# Reshaping a nanobody against a Eubacterium carrier domain

The nanobody covered a largely helical face of its target, a carrier domain-containing protein from Eubacterium sp. AF36-5BH. Leucines and valines formed a hydrophobic patch there, bordered by acidic residues, a serine and arginines. All structures and binding outcomes here were computed, not measured.

Target sequence: MRRENAVDIKEGVIECIETIISEIVSGIVVDENTLISREIGIDSLGIVSLVLELEDKFEIDLDDYLADIRSCKDVKTLIEVVTKAKNS

Starting nanobody: QVQLQESGGGLVQPGGSLRLSCAASGSIFSDYYFGWYRQAPGKQRELVAAILSDDFPEYADSVKGRFTISRDNAKNTVYLQMNSLKPEDTAVYYCTARKKGRSRLYWGQGTQVTVSS

Predicted starting complex, target first:
């Protein structure tokens, strides 16, 4: 039985990022202070893949948050955006 | 469920241009994100362009500056304008759609693009 505390938003966001970068880079530990950039393997299509992965993970529609997601510079800020979207 | 039909593929010389069209039917067009994948012989499918909203087109580095994705909500059609074509752009191009907030990816049948002198 799945635990009642739904997927921890922080851990779920980190998992989505790890899924995206796993075929591109190695040896990167993702945490909330990690910058979302080409340096970890996330280019412009990586942002699209990330939006899609997040929508799938959390079963939410991120259409109204696309500009906010594009402007996120680190994982912490992205977690805040996903939290806001999930609570709407 | 959404149905996708591509058109506009063909044979073109290097440096030439083509415009691919993807007609979407059977569902509400505005409920979907759209993209274009391509698959060259012996290669895996790769995403080359996606449009999440009119202000959110994104591209693979290999096509950026040469390809433009757009959507026409009045005509329920997605376009891929391909300029400055190179032999490495030779592939079957697939229109794709995904309903916002859902994981299922819908695929068209594909249209062949061949860039050869």
């Amino acid at each position: 039985m799945r635990r009642e505390n739904a997927v921890d938003i922080k851990e779920g966001v980190i998992e989505c990022i790890e899924t995206i970068i796993s075929e591109i880079v190695s040896g990167i530990v993702v945490d909330e202070n990690t910058l979302i950039s080409r340096e970890i393997g996330i280019d412009s299509l990586g942002i699209v893949s990330l939006v899609l992965e997040l929508e799938d993970k959390f079963e939410i529609d991120l259409d109204d948050y696309l500009a906010d997601i594009r402007s996120c510079k680190d994982v912490k800020t992205l977690i805040e955006v996903v939290t806001k979207a999930k609570n709407s | 469920q959404v149905q996708l039909q591509e058109s506009g593929g063909g044979l073109v010389q290097p440096g030439g241009s083509l415009r691919l069209s993807c007609a979407a039917s059977g569902s509400i067009f505005s409920d979907y994100y759209f993209g274009w994948y391509r698959q060259a012989p012996g290669k895996q499918r790769e995403l080359v362009a996606a449009i999440l909203s009119d202000d959110f087109p994104e591209y693979a580095d290999s096509v950026k500056g040469r390809f433009t994705i757009s959507r026409d909500n009045a005509k329920n059609t997605v376009y891929l304008q391909m300029n400055s074509l190179k032999p490495e752009d030779t592939a079957v191009y697939y229109c794709t759609a995904r309903k916002k907030g859902r994981s299922r990816l819908y695929w068209g049948q594909g249209t062949q693009v061949t860039v050869s002198s």

Numbering runs sequentially along each chain, without an antibody scheme. Every substitution was made in the binder, on the best design so far, called the parent sequence.

## Trial 1

In CDR2, alanine 50 was changed to valine and glutamate 58 to leucine. Both had contacted target Val48, and the glutamate also met Ser44 and paired with Arg70. Predicted binding weakened greatly relative to the parent sequence. No reliable pose emerged, but losing the salt bridge may have contributed.

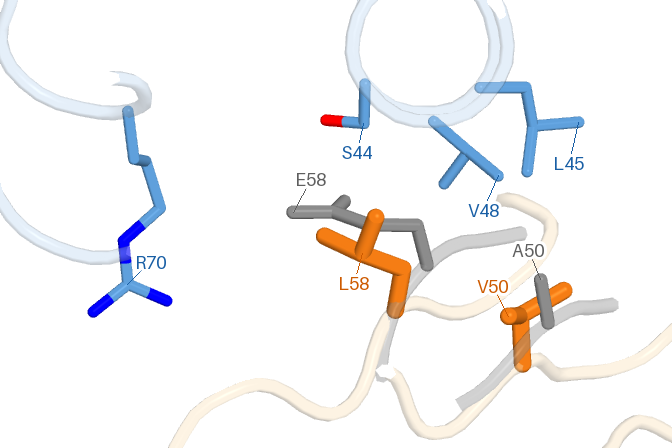
Glutamate 58 to leucine and alanine 50 to valine near target Val48 and Arg70, with old side chains gray, new ones orange and target residues blue. These views use one predicted model apiece and draw its polar contacts as dashes; a bond that most other predictions lack is treated as absent in the text.

## Trial 2

This trial changed aspartate 55 to glutamate and glycine 101 to aspartate. Their backbones had hydrogen-bonded to target Arg70 and Glu55, respectively. Binding after these substitutions was predicted to be reduced. The pose was uncertain, though the new CDR3 aspartate may have been repelled by the target's acidic border.

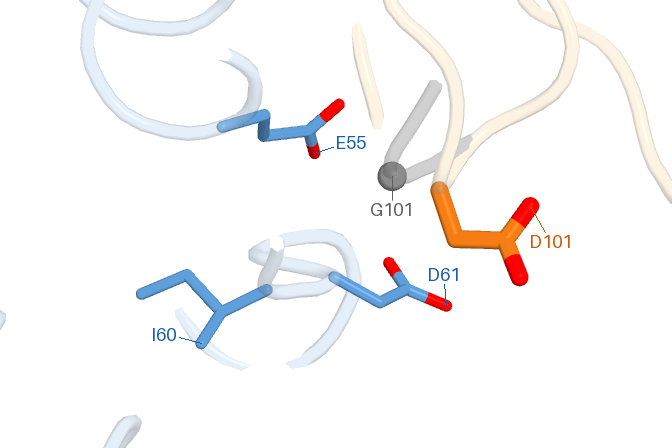
Glycine 101 to aspartate, overlaid on the parent's pose beside target Glu55 and Asp61.

## Trial 3

Aspartate 55 to histidine accompanied phenylalanine 56 to proline. The aspartate's backbone had bonded to target Arg70, while the ring lay against Ile47, Leu66 and Arg70. The computed strength of binding shrank. Without a dependable model, loss of the ring's packing was only a plausible cause.

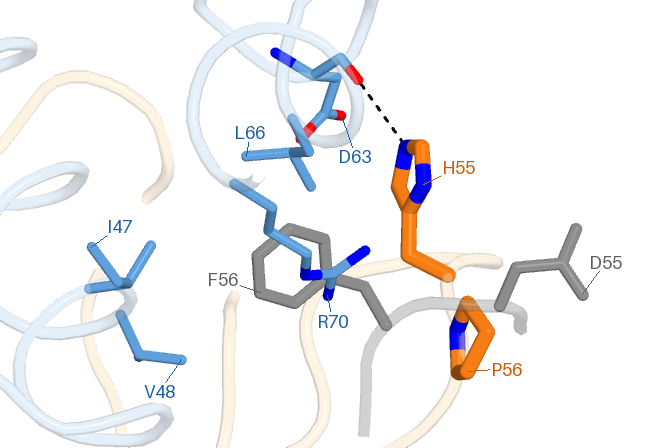
Phenylalanine 56 to proline and aspartate 55 to histidine near target Ile47, Leu66 and Arg70.

## Trial 4

Phenylalanine 56 to histidine altered the same ring, and proline 57 to valine replaced a residue that grazed target Arg70. The predicted verdict was strongly destabilizing for binding. The variant could not be placed reliably; a smaller, more polar ring perhaps suited target Leu66 poorly.

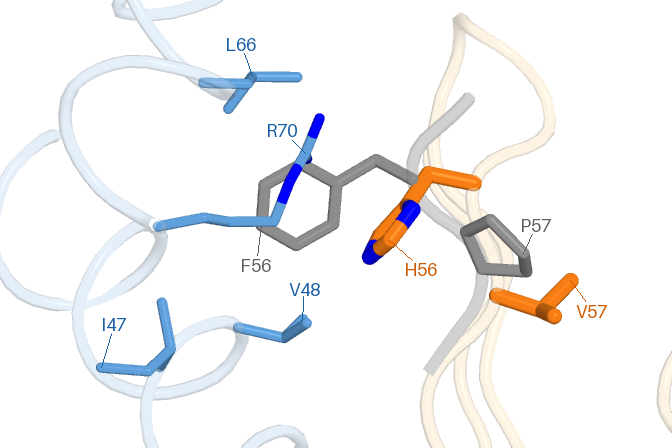
Phenylalanine 56 to histidine and proline 57 to valine near target Leu66 and Arg70.

## Trial 5

The substitutions were serine 53 to proline, proline 57 to alanine and lysine 99 to arginine. The serine had brushed target Leu66 and the proline Arg70, while the lysine had no lasting partner. The computed binding outlook was strongly negative. No trustworthy pose explained this, although relocating a proline could have distorted CDR2.

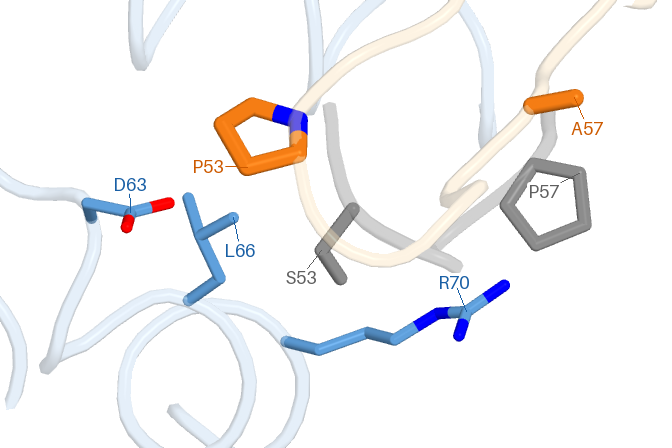
Serine 53 to proline and proline 57 to alanine near target Leu66 and Arg70.

## Trial 6

Alanine 50 to serine was paired with tyrosine 59 to arginine. The alanine had rested on target Val48, and the tyrosine had skimmed Ser44 and Leu45. The variant was predicted to bind worse. In an altered pose, binder Ser50 hydrogen-bonded to target Ser44 and met Leu45, while the arginine found no steady partner. A hydroxyl may have been less welcome than alanine's methyl on this hydrophobic patch.

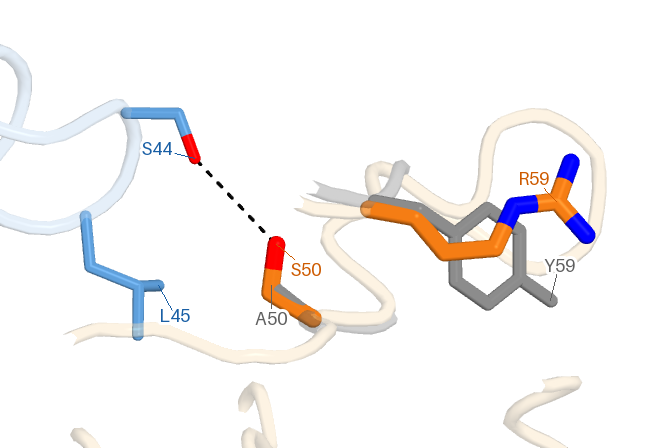
Alanine 50 to serine and tyrosine 59 to arginine near target Ser44 and Leu45, with the old binder overlaid on the new pose.

## Trial 7

This trial combined alanine 50 to leucine, tyrosine 59 to aspartate and arginine 98 to serine. The alanine had contacted target Val48, the tyrosine had grazed Ser44 and Leu45, and the arginine had leaned on target Leu52. Modelled binding weakened relative to the parent sequence. The pose was unresolved, leaving crowding at position 50 and lost packing at 98 as possibilities.

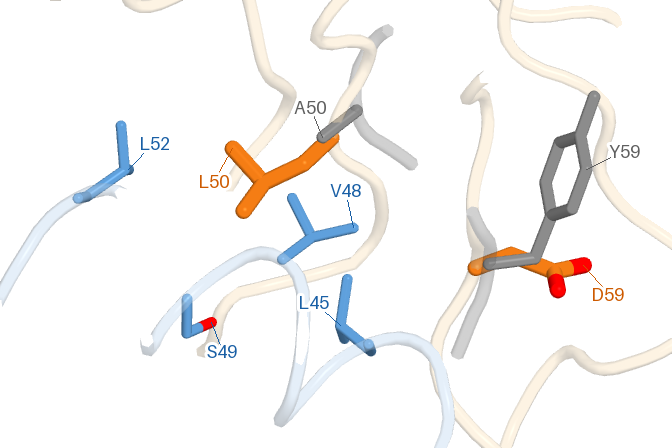
Alanine 50 to leucine and tyrosine 59 to aspartate near target Leu45 and Val48.

## Trial 8

Leucine 52 to isoleucine came with arginine 98 to threonine. The binder's leucine had nestled among target Val48, Val51 and Leu66, and its arginine against target Leu52. Predicted binding to the target was reduced. No clear pose formed, but both replacements branch near the backbone and may have fitted the patch poorly.

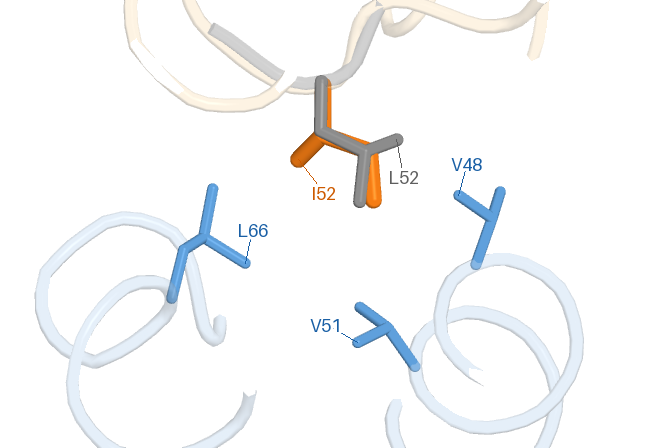
Leucine 52 to isoleucine among target Val48, Val51 and Leu66.

## Trial 9

Still on the starting design, tyrosine 33 was changed to arginine and arginine 104 to proline. The CDR1 tyrosine had contacted target Leu52 and hydrogen-bonded to Glu55 and the Asp63 backbone; position 104 had no stable contact. The predicted strength of binding grew, and this variant became the parent sequence.

Binder Arg33 kept the packing and formed salt bridges with target Glu55, Asp61 and Asp63, while the proline stayed unengaged. The Leu52 residues of both chains now met, although CDR3 lost a hydrogen bond to target Glu55 and packing against Asp56. Arginine's broad, positive tip probably suited the acidic cluster, but the proline could also have helped by stiffening CDR3.

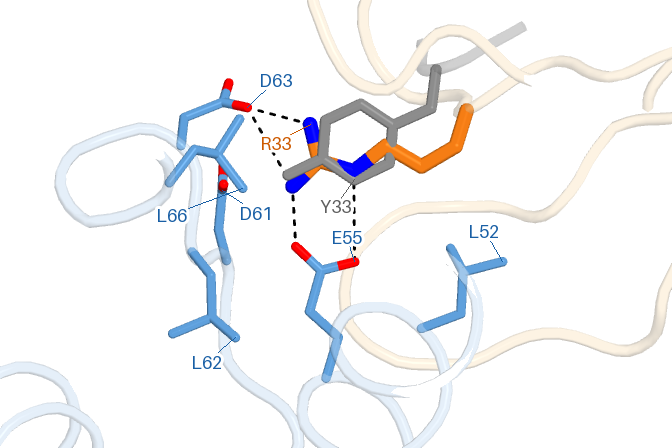
Tyrosine 33 to arginine beside target Leu52, Glu55, Asp61 and Asp63.

## Trial 10

The substitutions were phenylalanine 56 to leucine, glutamate 58 to serine and lysine 100 to arginine. On the target, the ring had covered Leu66 and Arg70, the glutamate had engaged Ser44, Val48 and Arg70, and the lysine Asp61 and Asp63. The computed verdict was heavily destabilizing for binding.

Binder Arg100 paired with both aspartates, but Leu56 lost target Leu66, and Ser58 lost target Val48 and Arg70. Binder Asp54 picked up target Leu66 and Arg70, apparently without making up for thinner hydrophobic packing.

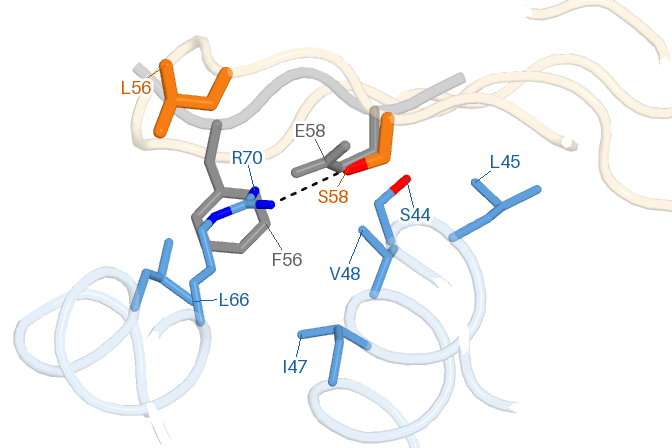
Glutamate 58 to serine and phenylalanine 56 to leucine near target Ser44, Leu66 and Arg70.

## Trial 11

Leucine 52 to methionine joined lysine 100 to glutamate and serine 103 to lysine. The leucine had sat on the hydrophobic patch, the lysine had paired with target Asp63, and the serine had brushed Asp56. The predicted binding outlook was negative. The methionine kept target Val48 and Leu66 but lost Val51 and Leu52, the glutamate approached target Asp61, and the new lysine went unpartnered. Poorer packing and charge repulsion were both plausible causes.

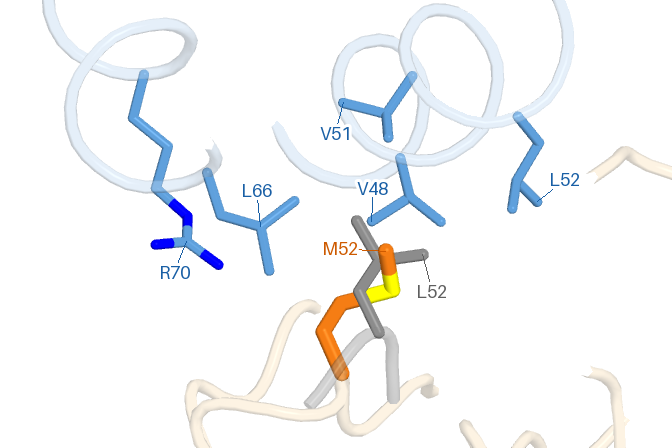
Leucine 52 to methionine near target Val48, Val51, Leu52 and Leu66.

## Trial 12

This trial changed serine 53 to lysine, glutamate 58 to isoleucine and tyrosine 59 to serine. The serine had grazed target Leu66; the glutamate had paired with Arg70 and, like the tyrosine's backbone, hydrogen-bonded to Ser44. The variant was expected to bind worse. The lysine reached target Leu66 and the isoleucine covered Ser44, Leu45 and Val48, but this packing seemingly could not replace the polar bonds.

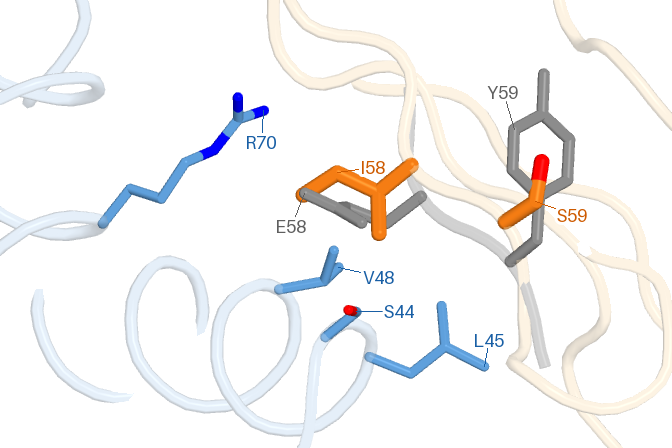
Glutamate 58 to isoleucine and tyrosine 59 to serine near target Ser44, Leu45 and Arg70.

## Trial 13

In CDR3, lysine 99 was changed to arginine and arginine 102 to glycine. The former had lacked a consistent partner, and the latter had skimmed target Glu55 and Asp56. Predicted binding improved relative to the parent sequence, and both substitutions were carried forward. Binder Arg99 only grazed target Glu55, and Gly102 kept its predecessor's faint contacts, so the interface offered no clear explanation.

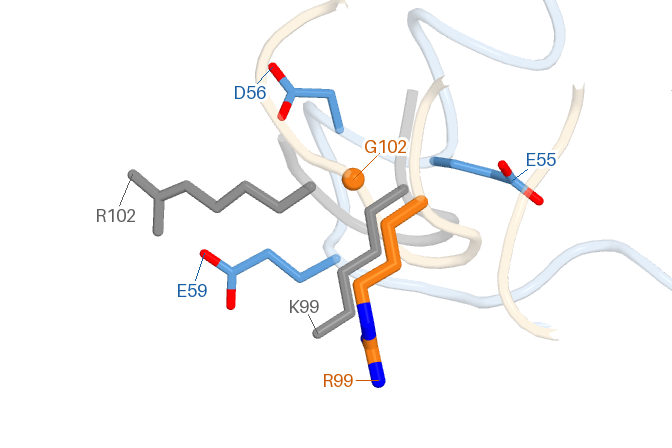
Arginine 102 to glycine and lysine 99 to arginine near target Glu55 and Asp56.

## Trial 14

Leucine 52 to histidine and glutamate 58 to asparagine replaced the residues that met the hydrophobic patch and paired with target Arg70. Computed binding after these changes was sharply reduced. No credible pose remained, possibly because nonpolar packing and a complementary charge were removed together.

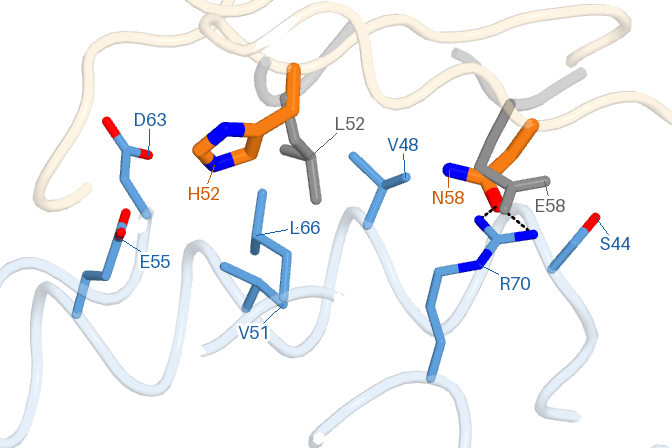
Leucine 52 to histidine and glutamate 58 to asparagine near target Val48, Val51 and Arg70.

## Trial 15

Tyrosine 59 to leucine accompanied glycine 101 to tyrosine. The old tyrosine had lightly touched target Ser44 and Leu45, and the glycine Glu55, Glu59, Ile60 and Asp61. The modelled strength of binding shrank greatly. Binder Leu59 kept the light contacts, while Tyr101 pressed against the glycine's former neighbors. Added contact did not explain the decline, though the loop may have needed glycine's flexibility.

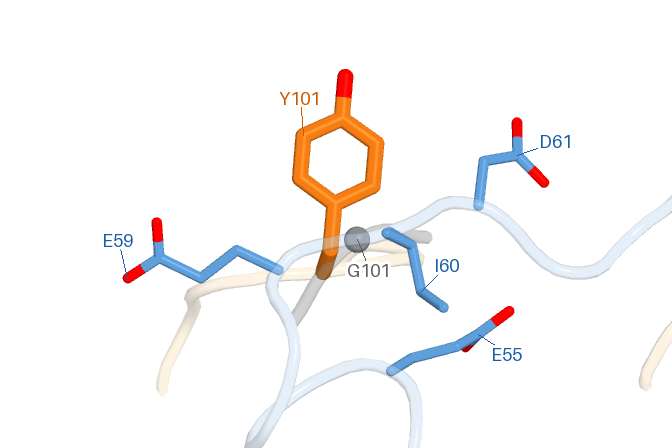
Glycine 101 to tyrosine beside target Glu55, Glu59, Ile60 and Asp61.

## Trial 16

The substitutions were phenylalanine 56 to tyrosine, arginine 98 to methionine and serine 103 to glycine. On the target, the ring had covered Leu66 and Arg70, the arginine had rested on Leu52, and the serine had brushed Asp56. The predicted verdict was stabilizing for binding, making this the parent sequence.

Binder Tyr56 and Met98 preserved the packing, the Gly103 backbone hydrogen-bonded to target Asp56, and binder Glu58 gained contact with target Leu45. Retained packing plus a new bond may explain the gain, though no substitution was tested alone.

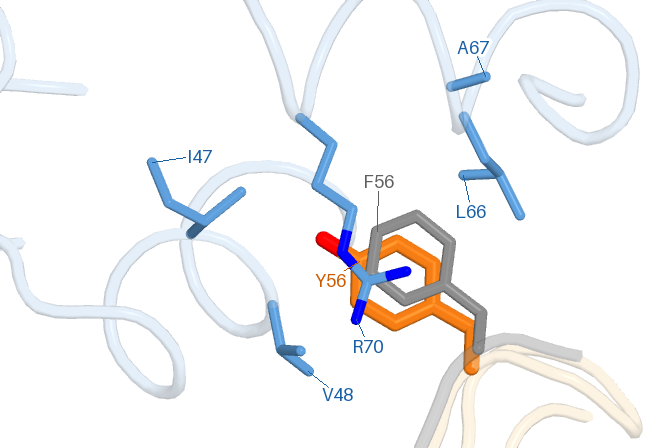
Phenylalanine 56 to tyrosine beside target Leu66 and Arg70.

## Trial 17

Two reversions, arginine 33 to tyrosine and methionine 98 to arginine, came with glycine 102 to serine. The first two residues had contacted target Leu52, the arginine also bridging the acidic cluster, while the glycine grazed target Glu55 and Asp56. The computed binding outlook was negative.

Binder Arg98 formed salt bridges with target Glu55 and Asp56, which also accepted hydrogen bonds from binder Tyr33 and Ser102, respectively. Position 33 no longer reached target Asp61 or Asp63, suggesting that the placement of the positive charge mattered.

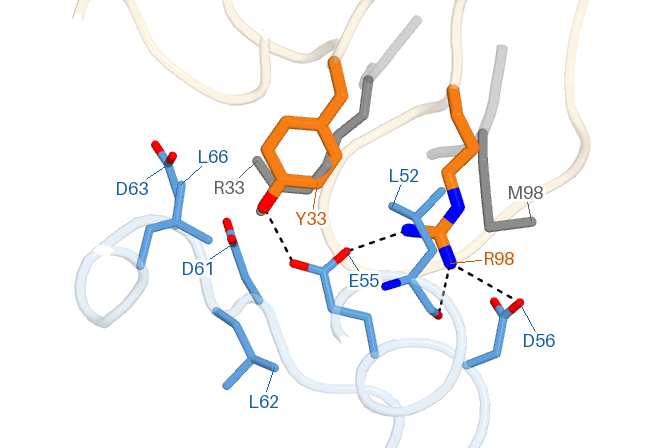
Arginine 33 to tyrosine and methionine 98 to arginine near target Glu55, Asp56, Asp61 and Asp63.

## Trial 18

Lysine 100 to isoleucine was paired with glycine 101 to phenylalanine. The lysine had lain against target Asp61 and paired with Asp63, while the glycine skirted the same loop. The variant was predicted to bind far worse. Its placement was uncertain, but hydrophobic side chains probably made poor partners for these carboxylates.

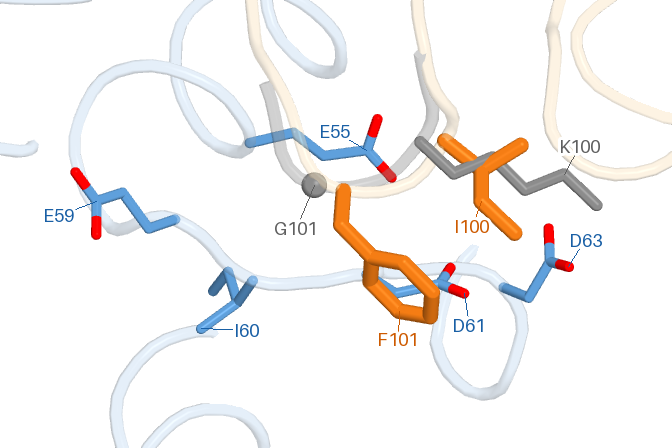
Lysine 100 to isoleucine and glycine 101 to phenylalanine, overlaid on the parent's pose near target Asp61 and Asp63.

## Trial 19

This trial changed alanine 50 to aspartate and glycine 101 to arginine. The alanine had just reached target Leu45 and Val48, and the glycine the acidic border. Predicted binding weakened greatly relative to the parent sequence. With no reliable pose, a buried charge at position 50 and crowding at 101 remained conjectures.

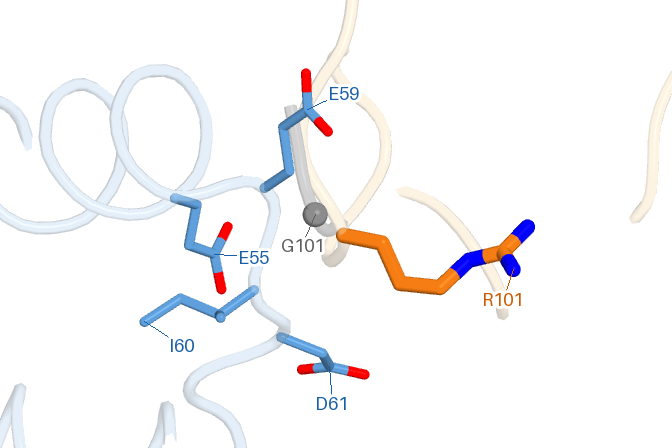
Glycine 101 to arginine, overlaid on the parent's pose near target Glu55, Glu59 and Asp61.

## The resulting design

The best design came from trial 16 and was predicted to bind far better than the start. It carried Arg33, Tyr56, Met98, Arg99, Gly102, Gly103 and Pro104.

Final nanobody: QVQLQESGGGLVQPGGSLRLSCAASGSIFSDYRFGWYRQAPGKQRELVAAILSDDYPEYADSVKGRFTISRDNAKNTVYLQMNSLKPEDTAVYYCTAMRKGGGPLYWGQGTQVTVSS

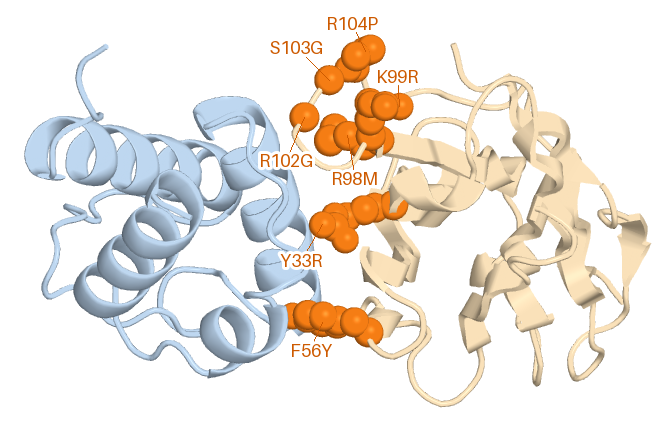
The final complex, with the target pale blue, the binder pale orange and side chains differing from the start as orange spheres.

## What this target wants

Over the hydrophobic patch, the predictions favored leucine at binder position 52, phenylalanine or tyrosine at 56, and a long side chain such as methionine at 98. Around it they favored complementary charges: binder Arg33 and Lys100 facing the acidic cluster, and binder Glu58 engaging target Ser44 and Arg70. Framework Leu47, Asp61 and Lys64 contacted target Leu45, Arg38 and Ser44, respectively, but were never varied.

The predictions disfavored enlarging binder Ala50 or Gly101, replacing binder Leu52, removing the acid at 58, or putting an acidic or hydrophobic residue at 100. Because substitutions always came in groups, each of these preferences is an inference.